The binder covered a largely β-strand surface, with adjoining loops and the edge of a helix, on the molybdopterin synthase sulfur carrier subunit from Desulfobacterales. The binder was a nanobody, numbered here sequentially along its chain. All structures and binding outcomes were computed, with no affinity measurements behind them.

Target sequence: MAIVLFAGELRKLVNGRDEVRISAGDIQACINILAKTYPRVKKTVYDKNGELSDSINIYINGDNIRGLNGISSTLRETDEVNIMSGFAAG

Starting nanobody: QVQLVESGGGLVQAEGSLRLSCLVSGDISNYIVMGWYRQAPGKQREFVARIFFDGYTSYADSVRGRFTISKDNSKKTLYLQMGSLQPEDTAVYYCRLVAGGMYWGQGTQVTVSS

Co-folded model of the target and the binder:
């Protein structure tokens, strides 16, 4: 299972858990699975158009998914996902 | 380029203590998380401890209460204070950084004799 880590204030979305283990083929599937247990994850990660919110950064092994395929970026069983607010959100 | 250099490993008797250091070179002003991992012979590399940019820490269950991770941002150094060491803590310990990529050190050997 990939390891999903929420940083800072976003840890509240997963009830303060250190990590959540998710088996998913891409980031979109990962978020959908998380949202089944933690419904606020979707509301925070996606904007009103269903796209990745400008205030959220998601990293796979340190690489920002905006430089990959966005929410369609492939996720492997050995990956570490970090989800955090953008730097100062602008 | 970011480089990580571990130090502080060695041979120690059971119930002893060691402090590992990881010196980070390069620009890490945007780091996300730093951590320690270990690999014993014939085993997969396993998580030991991590510290986020905001100071939040987490530990593997096997080391909780015995190990303490800390950082000194001014010295660009990550630490692992290991107490109450046991033979099963014997491993190569690796420093890891997530900051615009994922970076590993080359490791430092810790050997705990009974």
């Amino acid at each position: 299972m990939a390891i999903v880590l929420f940083a800072g204030e976003l840890r509240k979305l997963v009830n303060g858990r250190d990590e959540v283990r998710i088996s998913a083929g891409d980031i979109q599937a990962c978020i959908n699975i998380l949202a089944k247990t933690y419904p606020r994850v979707k509301k925070t990660v996606y904007d009103k158009n269903g796209e990745l919110s400008d205030s959220i950064n998601i990293y796979i092994n340190g690489d920002n998914i905006r430089g990959l395929n966005g929410i369609s970026s492939t996720l492997r069983e050995t990956d570490e996902v970090n989800i955090m607010s953008g730097f100062a959100a602008g | 380029q970011v480089q990580l250099v571990e130090s502080g490993g060695g041979l120690v008797q059971a119930e002893g203590s060691l402090r590992l250091s990881c010196l980070v070179s390069g620009d890490i002003s945007n780091y996300i998380v730093m951590g320690w991992y270990r690999q014993a012979p014939g085993k997969q590399r396993e998580f030991v401890a991590r510290i986020f940019f905001d100071g939040y820490t987490s530990y593997a269950d096997s080391v909780r209460g015995r190990f303490t991770i800390s950082k000194d941002n001014s010295k660009k150094t990550l630490y692992l204070q290991m107490g109450s060491l046991q033979p099963e803590d014997t491993a190569v310990y690796y420093c890891r950084l997530v900051a615009g990529g994922m970076y590993w050190g080359q490791g430092t050997q810790v050997t705990v004799s009974s």

At the start, which served as the first baseline, CDR1 lay against target strand residues Y59, N82 and M84. CDR2 reached from target L5 and M84 to the charged R11, D18 and E19, while CDR3 met E80 and the loop holding N61 and G62.

## Round 1: position 58

The first mutation was S to T at position 58 in CDR2, where the serine rested against target D18. Predicted binding was weaker, and the serine stayed. Threonine touched the same residue, so the contacts did not explain the loss.

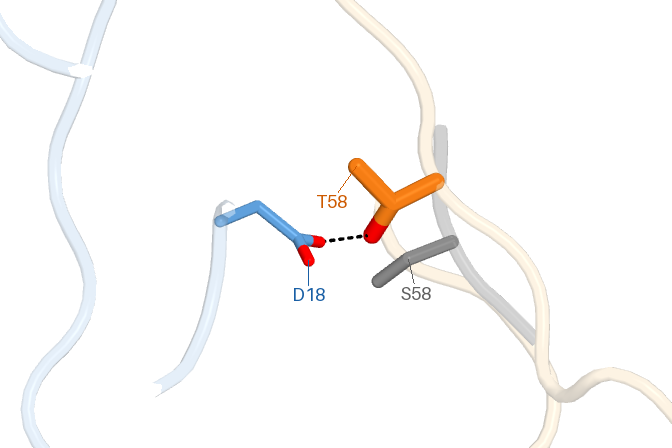
S to T at position 58 beside target D18, with the old side chain gray, the new one orange and the target blue. Throughout, dashed lines are the polar contacts of just the one model drawn; the text goes by what most predictions agree on, which may be fewer bonds.

## Round 2: positions 32 and 52

I to L at position 32 in CDR1 was paired with F to L at position 52 in CDR2. The isoleucine had packed against target Y59, N82 and M84, and the phenylalanine against L5. The variant was predicted to bind better and became the baseline. Binder L32 retained target Y59 and M84, while binder L52 met target A7. Leucine may have fitted these nonpolar patches more comfortably, although neither mutation could be credited alone.

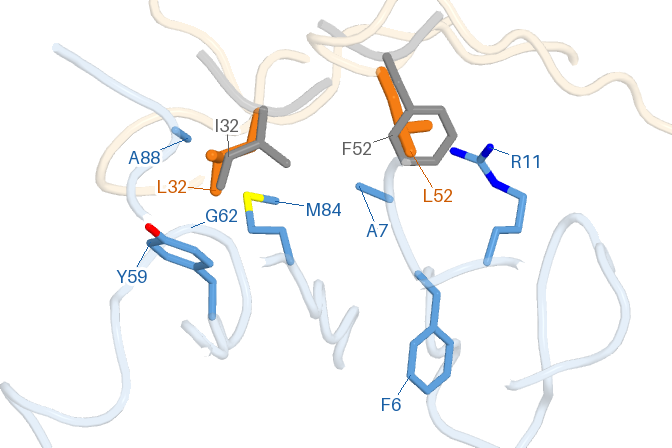
I to L at position 32 and F to L at position 52, with target A7, Y59 and M84.

## Round 3: positions 52 and 101

L to H at position 52 accompanied G to L at position 101 in CDR3. The leucine had contacted target A7, and the glycine had only grazed N61, G62 and D63. The pair was predicted to be severely damaging and was dropped. No reliable complex emerged. A polar ring on a nonpolar patch, added bulk in CDR3, or both could have been responsible.

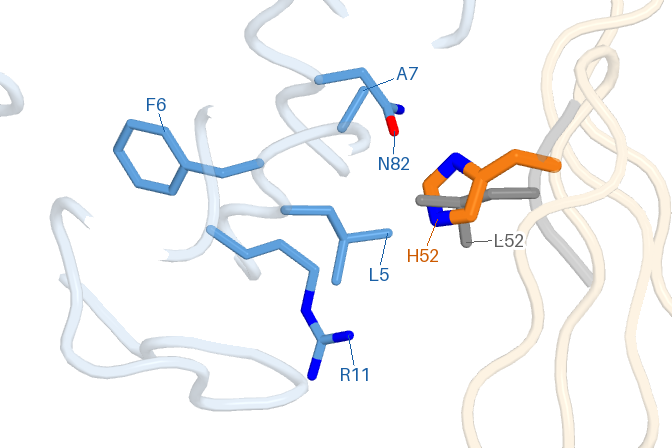
L to H at position 52, near target L5, F6 and A7.

## Round 4: position 98

In CDR3, V to T at position 98 replaced a side chain lying against target N61. This was predicted to be advantageous and joined the baseline. Threonine kept that contact and also packed against and hydrogen-bonded to target E80. The likely benefit was a hydroxyl for the carboxylate, supplied with almost no change in shape.

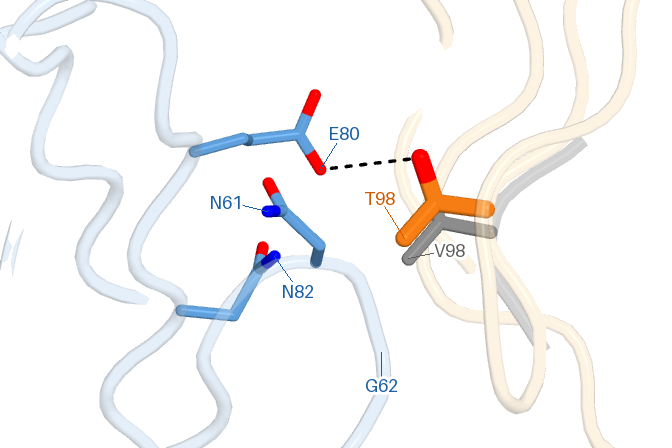
V to T at position 98, with target N61 and E80.

## Round 5: positions 52 and 53

L to F at position 52 was combined with F to W at position 53. Binder L52 had touched target A7, and binder F53 had covered A7, M84 and F87. Predicted binding was much weaker, and neither was kept. The restored phenylalanine reached target L5 and A7, but the tryptophan retained only M84. Enlarging both neighbors may have spoiled their fit.

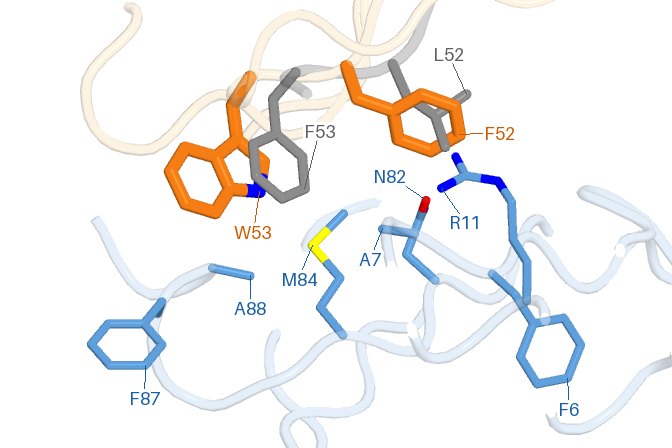
L to F at position 52 and F to W at position 53, with target A7, M84 and F87.

## Round 6: position 54

The next mutation was D to F at position 54 in CDR2. The aspartate had formed a salt bridge with target R11 and a hydrogen bond to the G8 backbone. The variant was predicted to bind far worse and was discarded. It could not be placed with confidence, plausibly because phenylalanine can supply neither interaction.

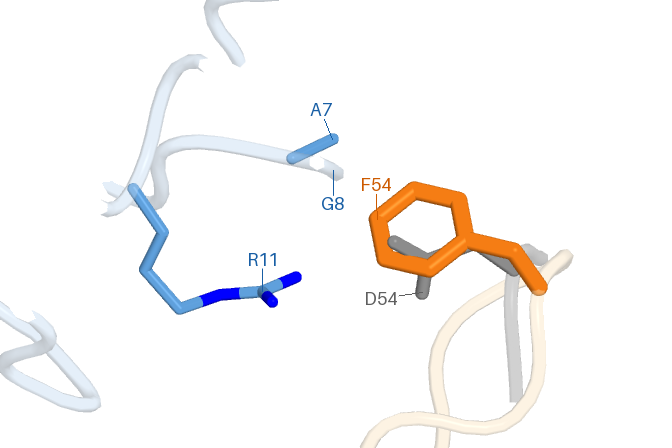
D to F at position 54, overlaid on the baseline pose near target G8 and R11.

## Round 7: positions 53 and 56

F to K at position 53 came with Y to R at position 56, both in CDR2. The phenylalanine had lain on target A7, M84 and F87; the tyrosine had packed against R11 and D18 and hydrogen-bonded to D18. Predicted binding was far weaker, leaving the baseline unchanged. The binding mode was unresolved. Losing both rings and adding positive charge near target R11 were possible causes.

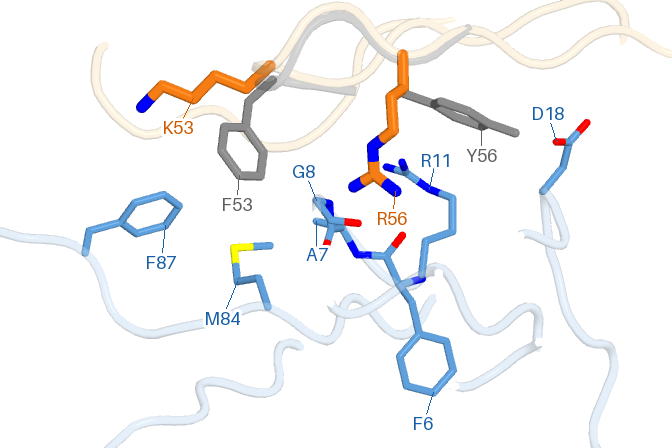
F to K at position 53 and Y to R at position 56, overlaid on the baseline pose near target R11, D18 and M84.

## Round 8: positions 53 and 56

F to R at position 53 was then tried with Y to R at position 56, replacing the same rings at the target's M84 patch and R11–D18 pair. This combination was predicted to be highly damaging and was rejected. The nanobody adopted a different pose, with its R53 salt-bridged to target D18 and its R56 to E19. However, they also lay near target R11 and R21, respectively, so repulsion and lost aromatic packing may have outweighed the new bridges.

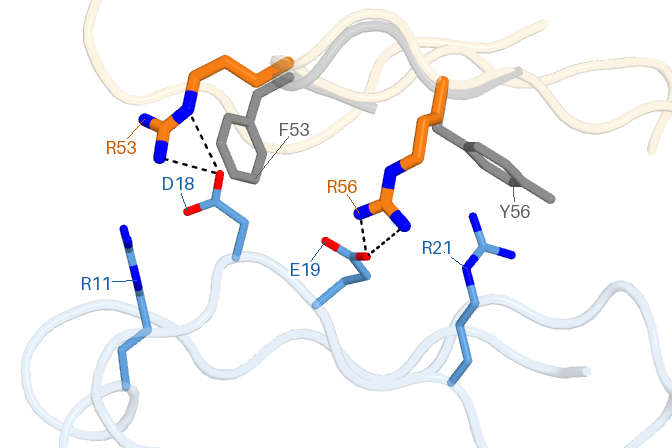
F to R at position 53 and Y to R at position 56, with the baseline binder overlaid on the variant's pose near target R11, D18, E19 and R21.

## Round 9: position 98

T to H at position 98 altered the residue that touched target N61 and hydrogen-bonded to E80. Much weaker binding was predicted, so threonine remained. No dependable pose was obtained. Histidine can also form hydrogen bonds, but its ring was probably too large for a site that accommodated valine and threonine.

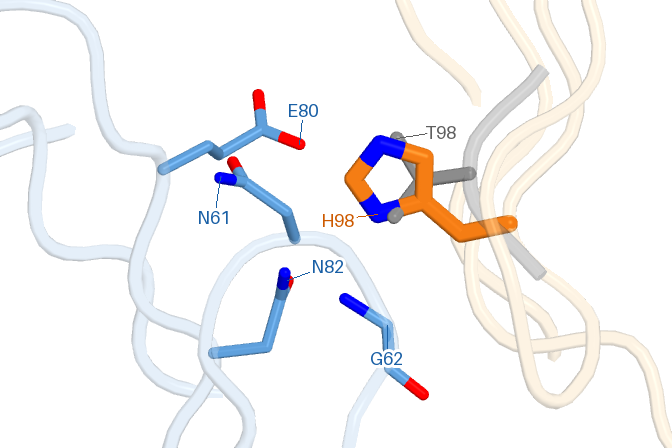
T to H at position 98, near target N61 and E80.

## Round 10: position 32

With L to V at position 32, a shorter side chain replaced one that in this baseline contacted target Y59, N82 and M84. The variant was predicted to bind much worse and was set aside. Its placement was uncertain. Valine may have lacked the reach that leucine and isoleucine had across these strands.

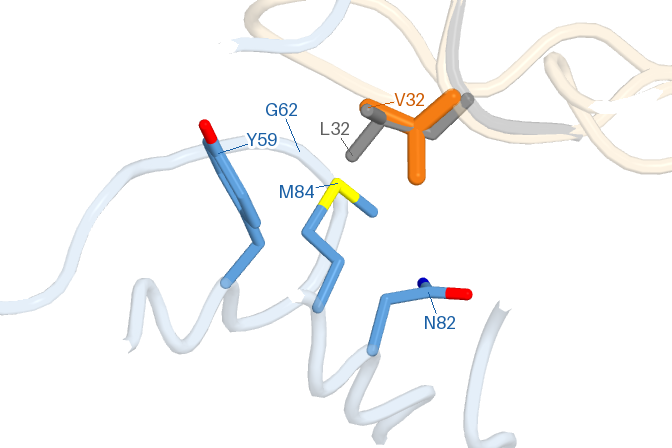
L to V at position 32, near target Y59, N82 and M84.

## Round 11: positions 32 and 33

L to A at position 32 was joined by V to A at position 33, also in CDR1. The leucine had covered target Y59, N82 and M84, whereas the valine had only brushed L5, E80 and N82. Predicted binding was greatly weakened, and both were abandoned. No credible complex formed. Shortening position 32 might have sufficed, as in round 10, leaving the role of position 33 open.

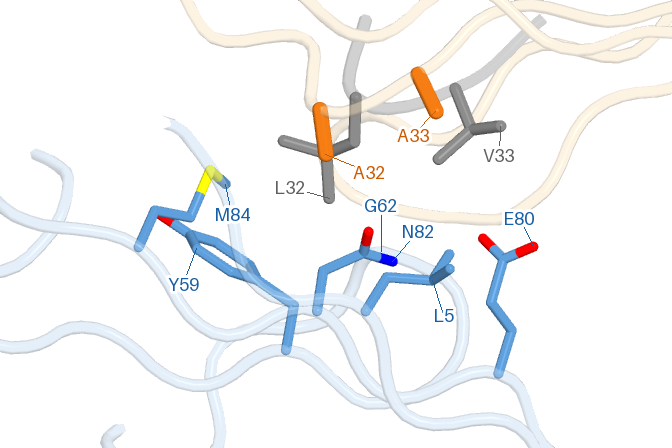
L to A at position 32 and V to A at position 33, near target L5, Y59, N82 and M84.

## Round 12: positions 32 and 54

L to G at position 32 removed the side chain lying on target Y59, N82 and M84, while D to E at position 54 lengthened the partner of target G8 and R11. Together they were predicted to be very damaging and were not retained. The model gave no trustworthy pose. Lost packing at position 32 was a plausible cause, so tolerance for glutamate at 54 remained unknown.

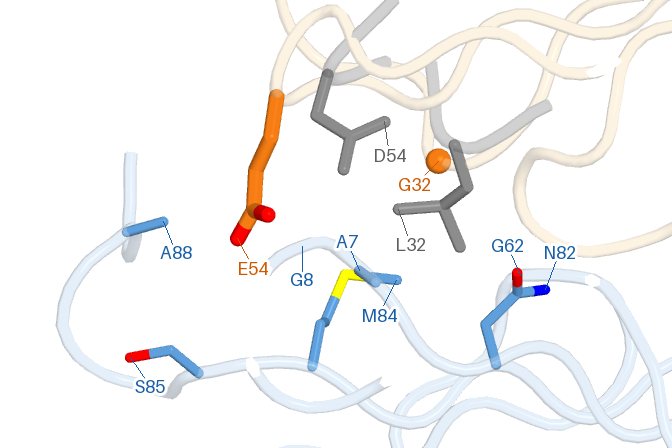
L to G at position 32 and D to E at position 54, near target G8, N82 and M84.

## Round 13: position 50

The mutation R to S at position 50 in CDR2 replaced a residue that packed against target L5 and salt-bridged to E19. Predicted binding was far weaker, and arginine was kept. The complex was poorly defined, probably because serine offered neither the long nonpolar stem nor the charge.

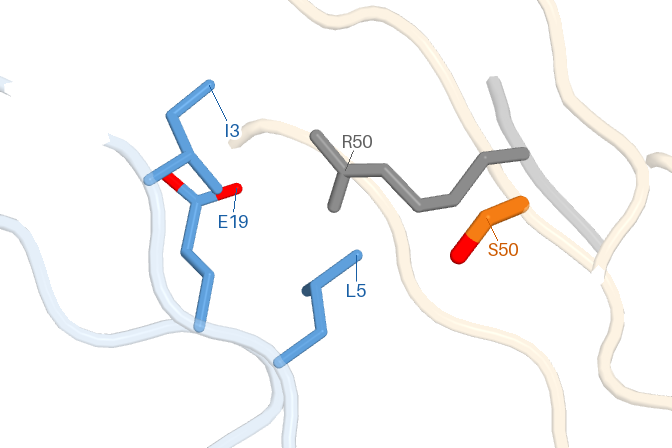
R to S at position 50, near target I3, L5 and E19.

## Round 14: position 56

Y to H at position 56 exchanged the ring that lay against target R11 and D18 and hydrogen-bonded to the latter. It was predicted to be tolerated, with binding about the same, and the baseline kept tyrosine. Histidine lost the packing against target D18 but preserved the hydrogen bond and the R11 contact, suggesting that a smaller polar ring could serve.

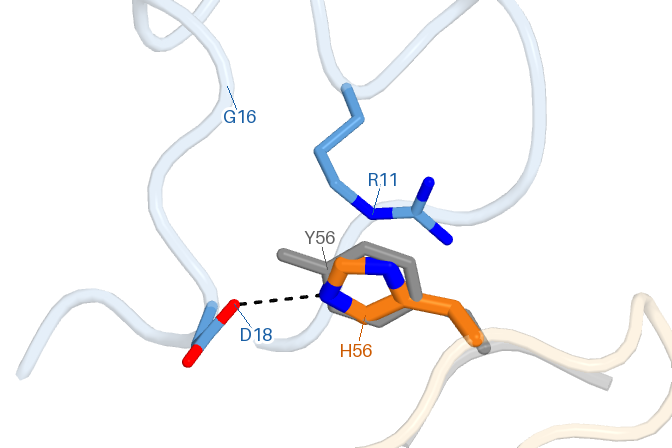
Y to H at position 56, with target R11 and D18.

## Round 15: position 56

Y to D at position 56 placed an acid where tyrosine had engaged target R11 and D18. This variant was predicted to bind far worse and was dropped. It had no convincing pose. Unlike tyrosine or histidine, aspartate offered no flat face for target R11 and may have repelled D18.

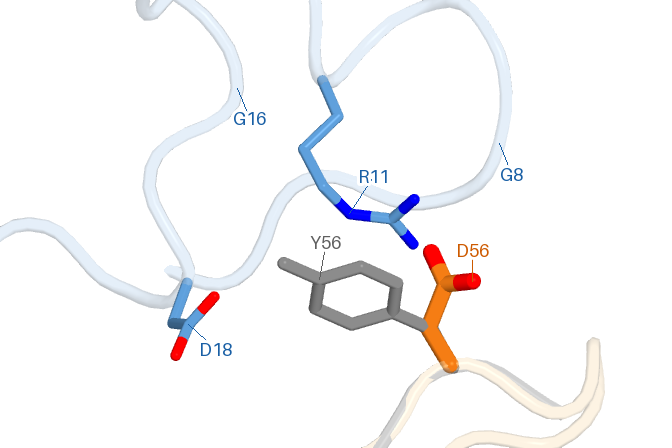
Y to D at position 56, overlaid on the baseline pose near target R11 and D18.

## Round 16: position 31

In CDR1, Y to F at position 31 removed the hydroxyl from a residue with no consistent target contact. Predicted binding was stronger, and the mutation entered the baseline. Phenylalanine made no persistent contact either, so the interface did not account for the gain.

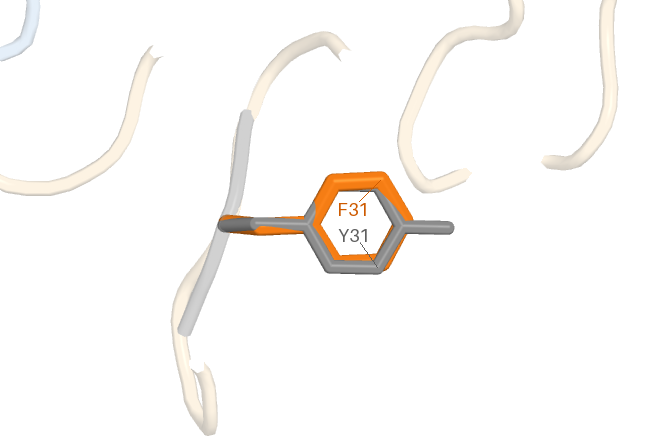
Y to F at position 31, with no target residue close enough to be drawn.

## Round 17: positions 100 and 101

G to L at position 100 and G to L at position 101 were made together in CDR3. In this baseline, the glycines formed backbone hydrogen bonds with the backbones of target G62 and N61, respectively. The pair was predicted to be strongly damaging and was discarded. The leucines merely skimmed the target loop, those bonds disappeared, and binder T98 lost its packing against target E80. Glycine's flexibility and small size had probably allowed the close backbone approach.

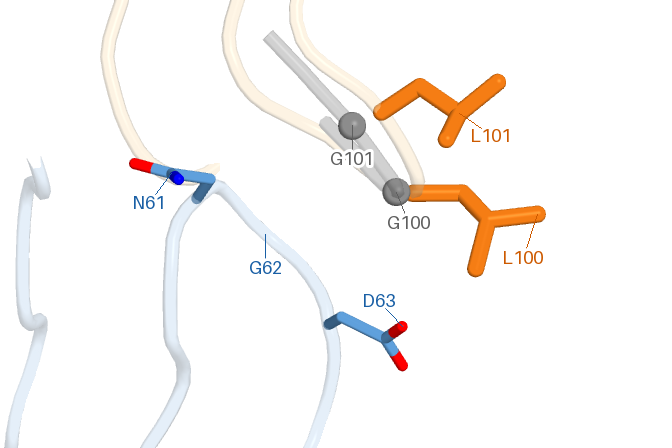
G to L at positions 100 and 101, beside target N61, G62 and D63.

## The resulting design

The best design was the baseline from round 16, carrying Y to F at position 31, I to L at position 32, F to L at position 52 and V to T at position 98. It was predicted to bind far better than the starting nanobody, with a confidently modelled interface.

Final nanobody: QVQLVESGGGLVQAEGSLRLSCLVSGDISNFLVMGWYRQAPGKQREFVARILFDGYTSYADSVRGRFTISKDNSKKTLYLQMGSLQPEDTAVYYCRLTAGGMYWGQGTQVTVSS

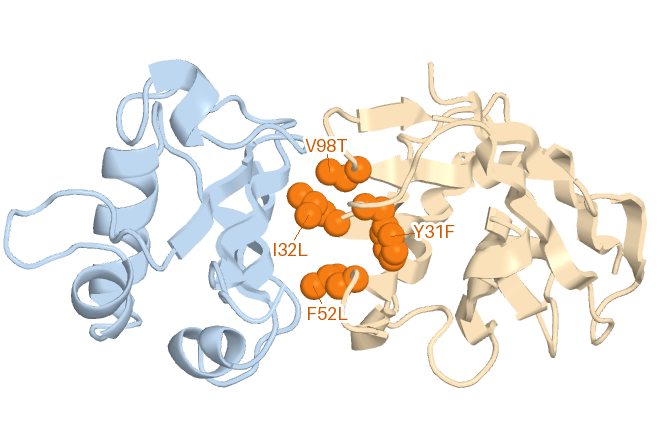
The final complex, with the target pale blue, the binder pale orange and the side chains that differ from the start as orange spheres.

## What the predictions favored

On the target's strands, the predictions favored nonpolar side chains of suitable size: leucine at binder position 32 against Y59, N82 and M84, and leucine at 52 with phenylalanine at 53 over A7 and M84. Shortening position 32 was unfavorable, as were the combinations that made 52 or 53 larger or more polar.

Around these patches, the target's charges were best met by binder R50 at E19, D54 at R11 and the G8 backbone, and a hydrogen-bonding ring, tyrosine or histidine, at position 56 beside R11 and D18. Target E80 paired with binder R96, which was never varied, and with the compact hydroxyl side chain of T98. The target's N61–G62 loop suited glycines at binder positions 100 and 101. Serine at 58 and phenylalanine at 31 were preferred for reasons the contacts did not reveal. The predictions argued against removing the charges at 50 or 54, placing an acid at 56, introducing basic residues at 53 and 56 together, and adding bulk at 98 or across the CDR3 glycines.